# Engineering a nanobody against UPF0223 protein H1Z91_10450

The target is the UPF0223 protein H1Z91_10450 from Bacillota; the sequence used here may be one domain of it. Its binding site combines a helical surface, where hydrophobic and charged side chains lie close together, with an N-terminal loop.

Target sequence: MQEYQYPLDLDWTTDEMVIVMKMWEDLERANEKGINNEAFLKTYQQFKTVVKSIGEEKRLGREFEKASGYSLYRTVQQAKKNPNKNLRMNG

Starting nanobody (VHH): QLQLVESGGGLVQAGGSLRLSCTASGSADFMGWFRQGPGKEREFVAVISVSTGRTYYVDSVKGRFTISRDNAKNTLYLQMNSLKSEDTAVYYCAAIRASDDSITWYWGKGTRVTVSS

Modelled complex:
């Protein structure tokens, strides 16, 4: 397991930081062990309440992908295609 | 109800080390350390995800502080090395229970760390 840190913004409130950390955890699950698509998309909706702009979301997603290899964009797109299925991006 | 009990604070000279502990009475999704220095607002120090073990640190403590957890003891640690006078603060343990619909924060009473020159 490569060591990396979650992308966080210290301007967020403590609740907002937790919401965003939950997004990164579920993105990891989707790309490692798998996760229910509906649960993943629920987390994504909460994440959007904190990271409201498309530009900021893309920047954070690229930062996370550079560190982890996991793409927020591609994972969200896969989850949306079959919301009733479990998501596992690498298998 | 989740109770957090900190220990390990004290007086230490600059350049020294100190290890803080925090024992939780139940489970949490995240645990972390915050601190409040004299005349300052409480600030984030470090956090660990209980399920994944991933950590994050404020830039000012990176490389000097290490957050860790002992699953068997349900105990959170903060190893503080190369201490500076600016690290002087009351350190608070925090635990976070997060569900799809709510976030609940639990706080300890704090343990004082004083770093002398």
């Amino acid at each position: 397991m490569q060591e990396y840190q979650y992308p966080l913004d210290l301007d967020w409130t403590t609740d907002e930081m937790v919401i965003v950390m939950k997004m990164w955890e579920d993105l990891e699950r989707a790309n490692e062990k798998g996760i229910n698509n509906e649960a993943f998309l629920k987390t994504y909706q909460q994440f959007k309440t904190v990271v409201k702009s498309i530009g900021e979301e893309k920047r954070l997603g690229r930062e996370f992908e550079k560190a982890s290899g996991y793409s927020l964009y591609r994972t969200v797109q896969q989850a949306k295609k079959n919301p009733n299925k479990n998501l596992r991006m690498n298998g | 109800q989740l109770q957090l009990v900190e220990s390990g604070g004290g007086l230490v000279q600059a350049g020294g080390s100190l290890r803080l502990s925090c024992t939780a009475s139940g489970s949490a999704d995240f645990m972390g350390w915050f601190r409040q220095g004299p005349g300052k607002e409480r600030e984030f120090v470090a956090v660990i995800s209980v399920s994944t073990g991933r950590t994050y640190y404020v830039d000012s403590v990176k490389g000097r502080f290490t957050i860790s957890r002992d699953n068997a003891k349900n105990t959170l640690y903060l190893q503080m090395n190369s201490l500076k006078s600016e690290d002087t603060a009351v350190y608070y343990c925090a635990a976070i229970r997060a569900s799809d619909d709510s976030i609940t924060w639990y706080w300890g009473k704090g343990t004082r760390v004083t770093v002398s020159s």

Residues are numbered sequentially along each chain, without an antibody numbering scheme. All structures and binding outcomes described here are computed predictions, not measurements.

At the start, binder Phe30, Ile96, Ile103 and Trp105 gather around target Val18, while binder Arg54, Tyr56 and Val58 meet the N-terminal loop. Every mutation is in the binder, and each mutant is compared with the working design, the best one up to that point.

## 1. Y56T

The Y56T mutant is a far better predicted binder. Tyr56 rests against target Leu8, whereas Thr56 hydrogen-bonds to the backbone of target Tyr6. Binder Thr55 gains a backbone-to-backbone hydrogen bond with the same residue, binder Tyr57 meets target Gln5, and binder Phe30 reaches target Lys22. The shorter side chain probably lets the two backbones approach each other. Y56T is carried forward.

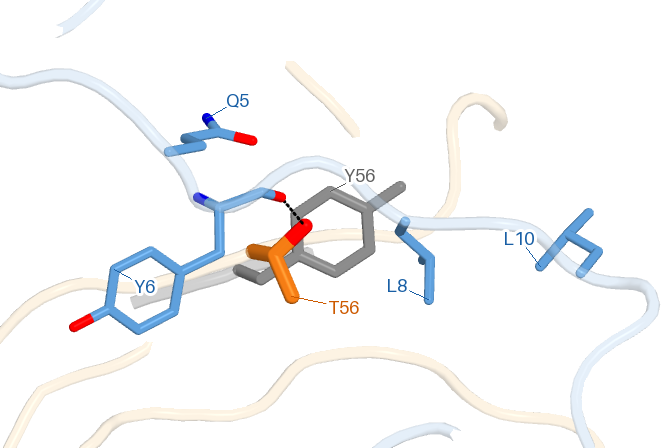
Y56T beside target Gln5, Tyr6, Leu8 and Leu10, with the old side chain gray, the new one orange and target residues blue. Only one of the repeated predictions is pictured each time, with dashes for its possible hydrogen bonds; the text counts only contacts that most of the models share.

## 2. F30L

F30L is predicted to be strongly deleterious. The Phe30 ring lies across target Val18, Met21, Lys22 and Glu25, and with leucine the binder cannot be placed reliably. Hydrophobicity alone seems insufficient where a broad, flat ring covers the helix, so Phe30 stays.

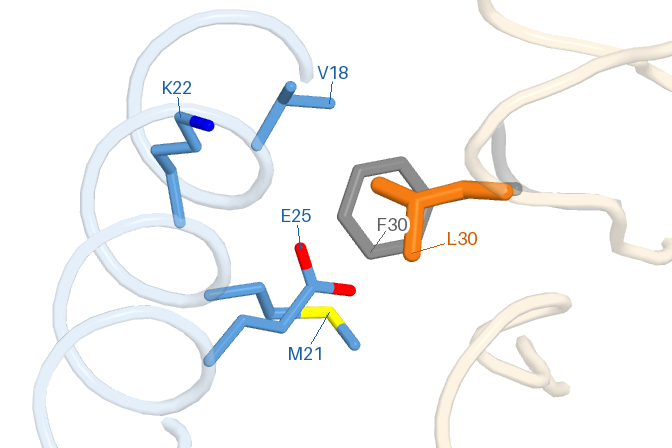
F30L with target Val18, Met21, Lys22 and Glu25.

## 3. S49V/I96L/T104E

Together, S49V/I96L/T104E give a much poorer predicted binder. In the working design, Ser49 hydrogen-bonds to target Glu25, Ile96 touches target Val18, and Thr104 has no consistent partner. The mutant's modelled arrangement is too uncertain to interpret, and no single mutation can be blamed. None is kept.

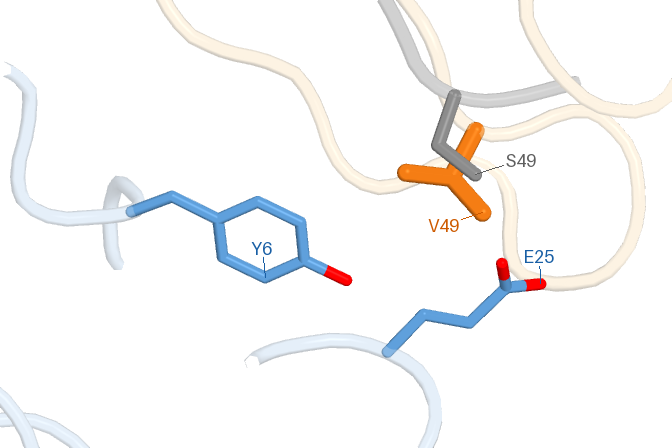
S49V with target Tyr6 and Glu25.

## 4. I96A

I96A is predicted to be highly beneficial. Ile96 sits against target Val18, which alanine only grazes, while binder Trp105 gains a hydrogen bond to target Thr14. Giving up contact can help if a bulky side chain keeps its neighbours from settling, as may be the case here. The working design becomes Y56T/I96A.

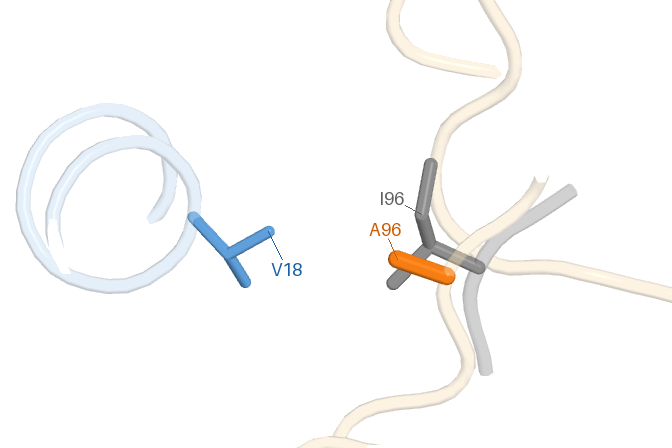
I96A beside target Val18.

## 5. S49V

On its own, S49V is predicted to be very harmful. Valine touches target Tyr6 but lacks the hydroxyl that bonds to target Glu25. Binder Phe30 also loses Glu25, and binder Ser51 and Thr52 lose their hydrogen bonds to target Arg29 and Tyr6, respectively. In this background, serine appears to support a local polar network, and it is retained.

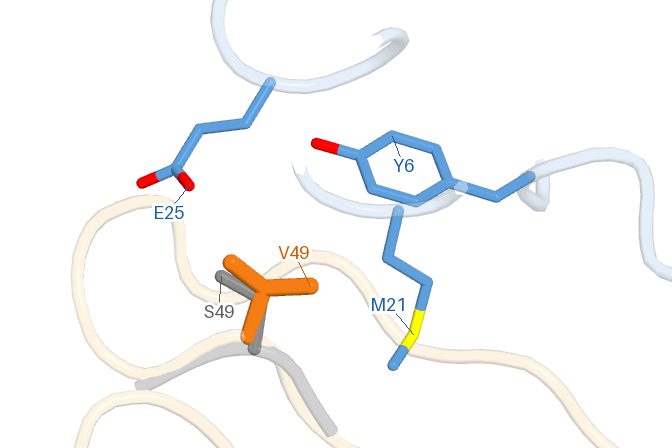
S49V with target Tyr6, Met21 and Glu25.

## 6. S49V/T52S/I103T

The S49V/T52S/I103T mutant is a far poorer predicted binder. Val49 meets target Tyr6 and Glu25 without serine's hydrogen bond, and Ser52 gives up threonine's contacts with both. Thr103 keeps target Val18 but loses Asp15 and Ile19. The backbone bond from binder Thr55 to target Tyr6 also disappears. Any of these losses could contribute, and the set is discarded.

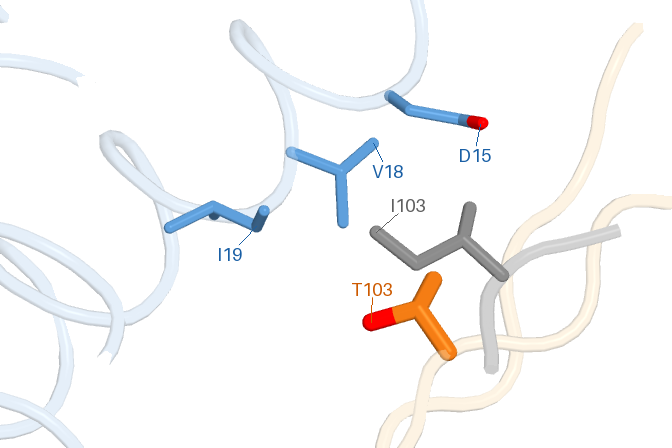
I103T with target Asp15, Val18 and Ile19.

## 7. S49I

S49I is predicted to be strongly deleterious and is not kept. Isoleucine exchanges the hydrogen bond to target Glu25 for contact with target Tyr6 and Met21. Binder Phe30 loses Glu25, and binder Thr52 and Thr55 lose their hydrogen bonds to Tyr6. The added hydrophobic contact apparently fails to repay the disturbance around it.

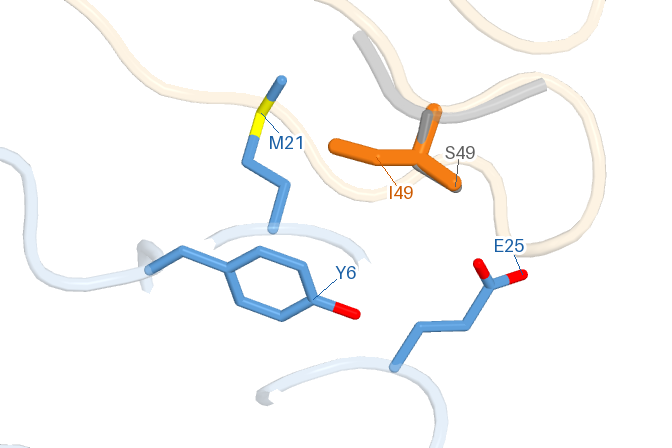
S49I with target Tyr6, Met21 and Glu25.

## 8. I103T

I103T alone yields a much poorer predicted binder. Isoleucine spans target Asp15, Val18 and Ile19, but the smaller, more polar threonine reaches only Val18. This suggests that nonpolar reach matters here and may partly explain mutant 6. Ile103 stays.

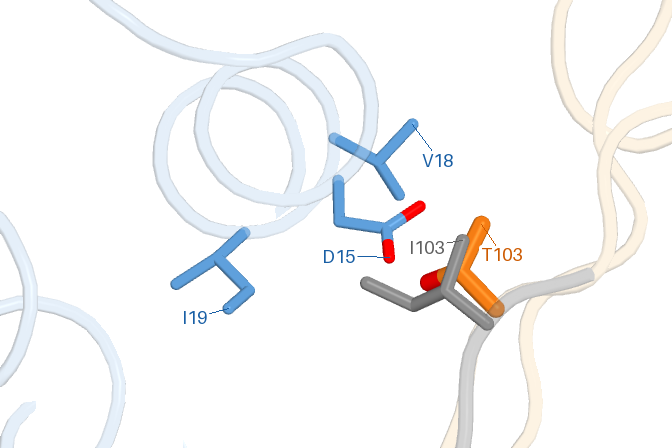
The single mutation I103T beside target Asp15, Val18 and Ile19.

## 9. S49V/T52S/W105V

The combination S49V/T52S/W105V is predicted to be helpful. Val49 trades the hydrogen bond to target Glu25 for contact with target Tyr6, and Ser52 lets go of both residues. Val105 still touches target Thr14, but lacks tryptophan's contact with Val18 and its hydrogen bonds to Thr14 and Asp15.

Elsewhere, binder Thr56 meets target Gln5, binder Tyr57 replaces its packing against Gln5 with a backbone hydrogen bond, and binder Ala96 closes onto target Val18. Binder Ser51 and Thr55 lose their bonds to target Arg29 and Tyr6.

With so much lost, the contacts do not readily explain the gain. Removing the large indole ring may let the binder settle differently, but no mutant isolates W105V. All three mutations enter the working design.

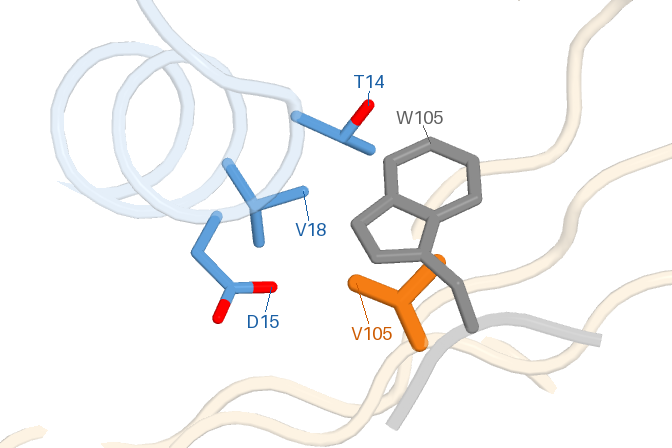
W105V with target Thr14, Asp15 and Val18.

## 10. T55Y/T56L/S99Q

T55Y/T56L/S99Q makes a far poorer predicted binder and is set aside. Position 55 still only brushes target Tyr4 and Gln5, as position 99 does target Lys22. Leu56 lies against target Gln5, Tyr6 and Leu8 but cannot make threonine's hydrogen bond to the Tyr6 backbone. Binder Arg54 gains a hydrogen bond to target Tyr4, while binder Ile103 loses target Asp15. The missing hydroxyl at position 56 is a plausible cause, though it is not tested separately.

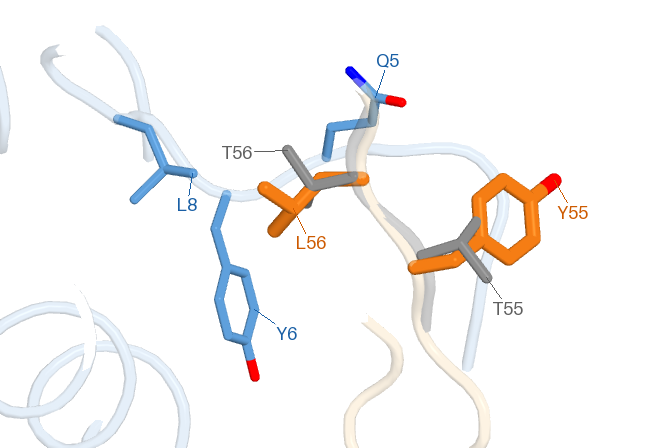
T56L and T55Y with target Gln5, Tyr6 and Leu8.

## 11. S99G

S99G is predicted to be neutral. Serine only skims target Lys22 and glycine has no lasting partner, so there seems to be little to lose. The working design keeps Ser99.

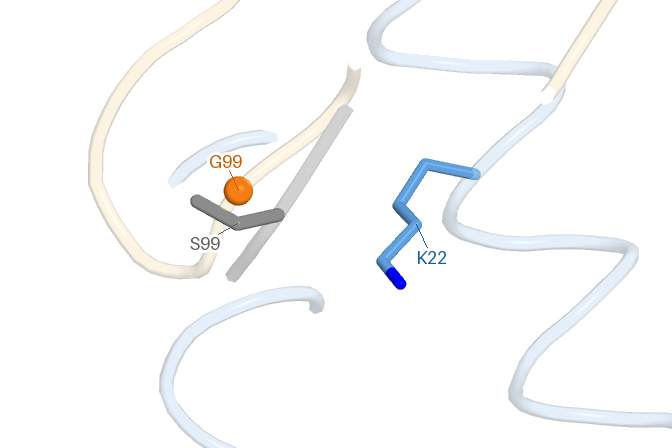
S99G near target Lys22.

## 12. A96D

A96D is predicted to be very harmful. Aspartate leaves target Val18 for a salt bridge with target Lys22. Binder Asp29 gains salt bridges to target Lys22 and Arg29, and binder Arg54 bonds to target Tyr4. However, binder Phe44, Ser51 and Asp100 lose target Leu10, Glu25 and Ala39, respectively. A charge beside the hydrophobic Val18 probably shifts the binder at a cost the new salt bridges cannot cover. Ala96 stays.

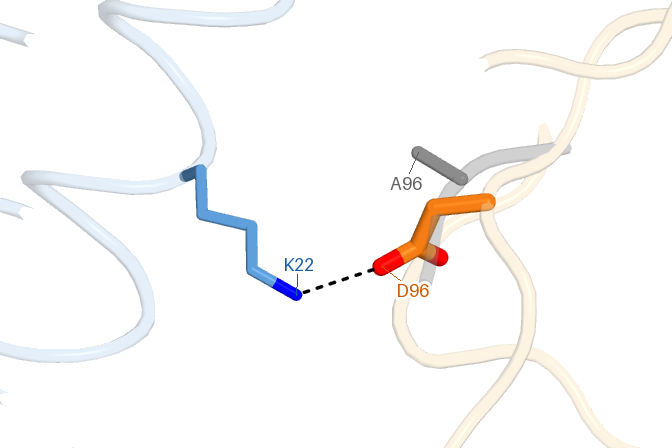
A96D near target Lys22, with the old binder superimposed on the new pose.

## 13. V49S

The reversion V49S gives a much poorer predicted binder. Serine recovers its hydrogen bond to target Glu25 but gives up target Tyr6, and binder Ile103 loses target Asp15. The preference is the opposite of that in mutant 5, and the backgrounds differ only by T52S/W105V. The residue that suits position 49 thus appears to depend on one or both of those mutations. Val49 is retained.

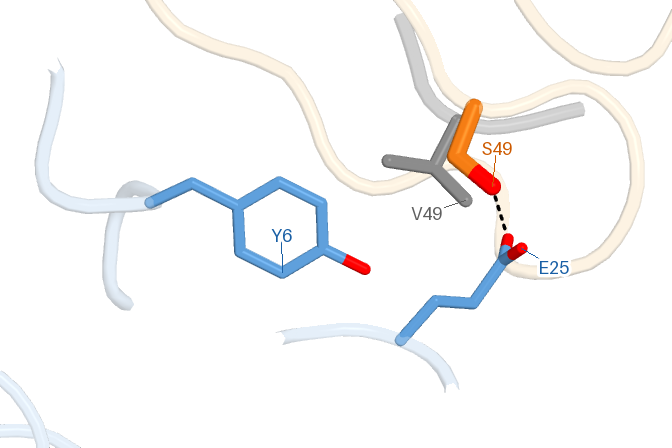
V49S with target Tyr6 and Glu25.

## 14. D100L

D100L is predicted to be harmless, though it offers no gain and is not adopted. Leucine contacts target Ala39 and Lys42, as aspartate does, so the charge seems dispensable. Binder Ile103 loses target Asp15 here too, which suggests that this loss alone does not explain mutants 10 and 13.

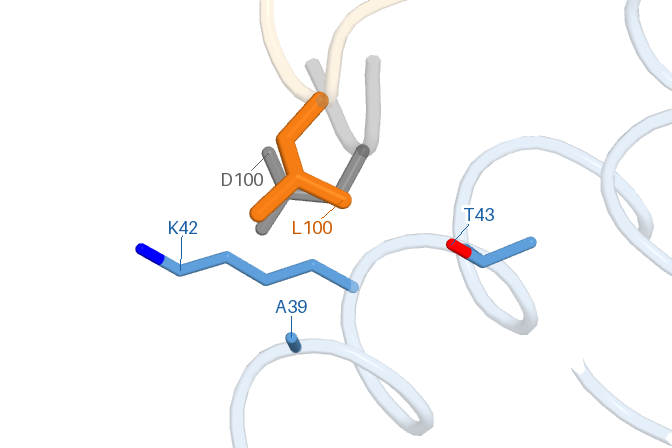
D100L with target Ala39, Lys42 and Thr43.

## 15. F30E

With F30E, the nanobody is a far poorer predicted binder, and no dependable complex emerges. Glutamate removes the ring covering target Val18 and Met21 and would bring a negative charge near target Glu25. Both effects are likely unfavorable, and the mutation is dropped.

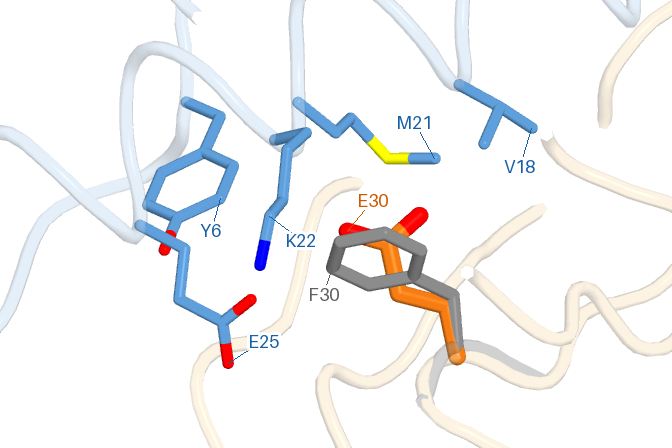
F30E superimposed on the earlier design's pose, with target Tyr6, Val18, Met21, Lys22 and Glu25.

## 16. F30Y

F30Y is predicted to be strongly deleterious. Tyrosine keeps target Val18 and Met21 and hydrogen-bonds to Glu25, but loses phenylalanine's packing against Lys22 and Glu25. Binder Asp100 also loses target Ala39. Accommodating the hydroxyl may displace the ring, so that a new hydrogen bond comes with a worse fit. Phe30 stays.

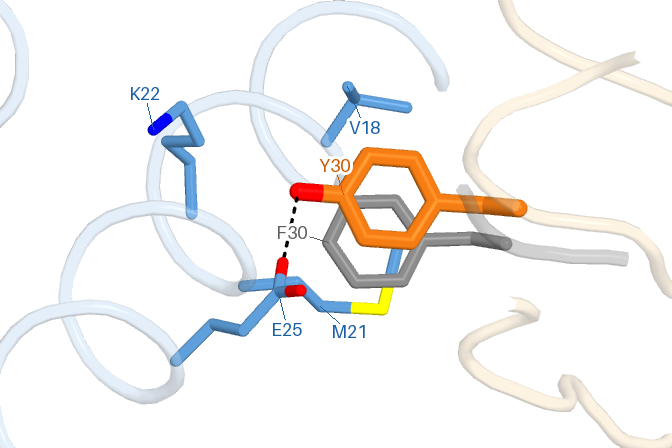
F30Y with target Val18, Met21, Lys22 and Glu25.

## 17. F30K

The F30K mutant is a much poorer predicted binder and is rejected. Lysine could in principle pair with target Glu25, but the binder's placement becomes uncertain. A flexible, charged chain presumably cannot replace the ring over target Val18 and Met21.

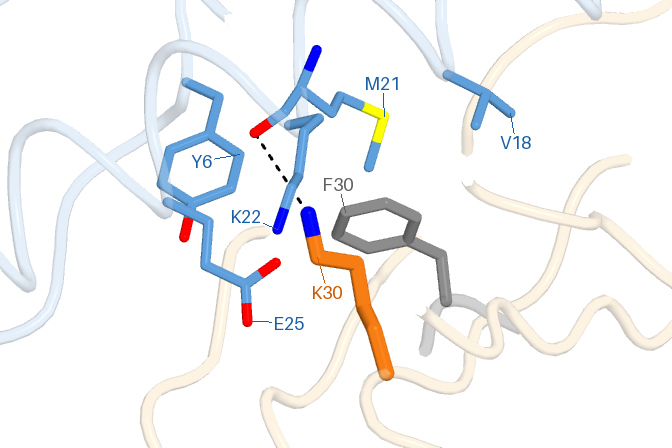
F30K with target Tyr6, Val18, Met21, Lys22 and Glu25.

## 18. D100Q

D100Q is predicted to be neutral. Glutamine preserves the contacts with target Ala39 and Lys42 and adds a hydrogen bond to target Asp26. Competition from water may leave such a bond with little net value. The working design is unchanged.

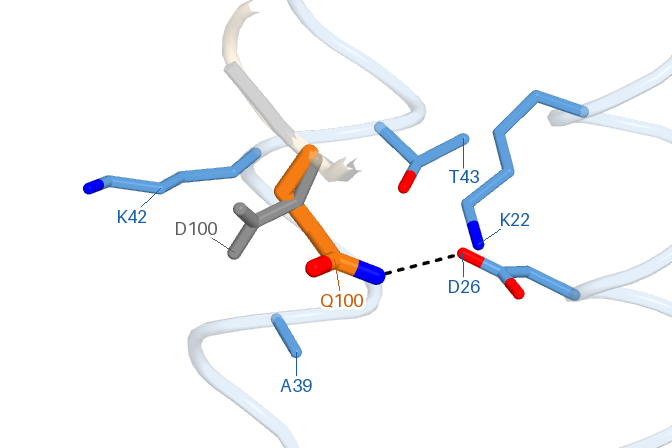
D100Q with target Lys22, Asp26, Ala39, Lys42 and Thr43.

## The final design

The best design overall is mutant 9, which carries S49V/T52S/Y56T/I96A/W105V. It is a far better predicted binder than the starting nanobody, and its interface is modelled with confidence.

Final sequence: QLQLVESGGGLVQAGGSLRLSCTASGSADFMGWFRQGPGKEREFVAVIVVSSGRTTYVDSVKGRFTISRDNAKNTLYLQMNSLKSEDTAVYYCAAARASDDSITVYWGKGTRVTVSS

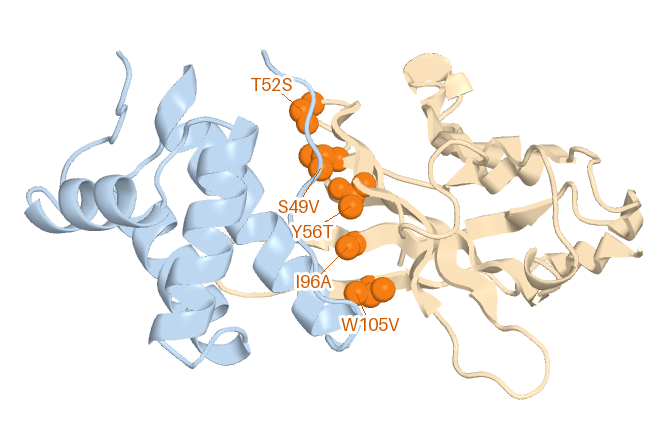
The whole final complex, with the target pale blue, the binder pale orange and the side chains that differ from the start as orange spheres.

## What this target wants from a binder

On the helix around target Val18, the predictions favor nonpolar side chains of well-matched size: phenylalanine at binder position 30, isoleucine at 103 and a small alanine at 96. Along the N-terminal loop, they favor threonine at binder position 56, whose hydroxyl can reach the backbone of target Tyr6. Binder Phe44 against target Leu8, Leu10 and Met17, and the salt bridge from binder Arg54 to target Glu28, also form part of the modelled interface, although neither position is varied.

Binder positions 49, 52 and 105 are best considered together, since Val49 is favored alongside Ser52 and Val105, but Ser49 alongside Thr52 and Trp105. Positions 99 and 100 tolerate the single mutations tried. The predictions argue against replacing Phe30, even with tyrosine or leucine, against threonine at 103, and against bulk or negative charge at 96. They also disfavor gaining a hydrogen bond or salt bridge at the expense of close packing on the target helix.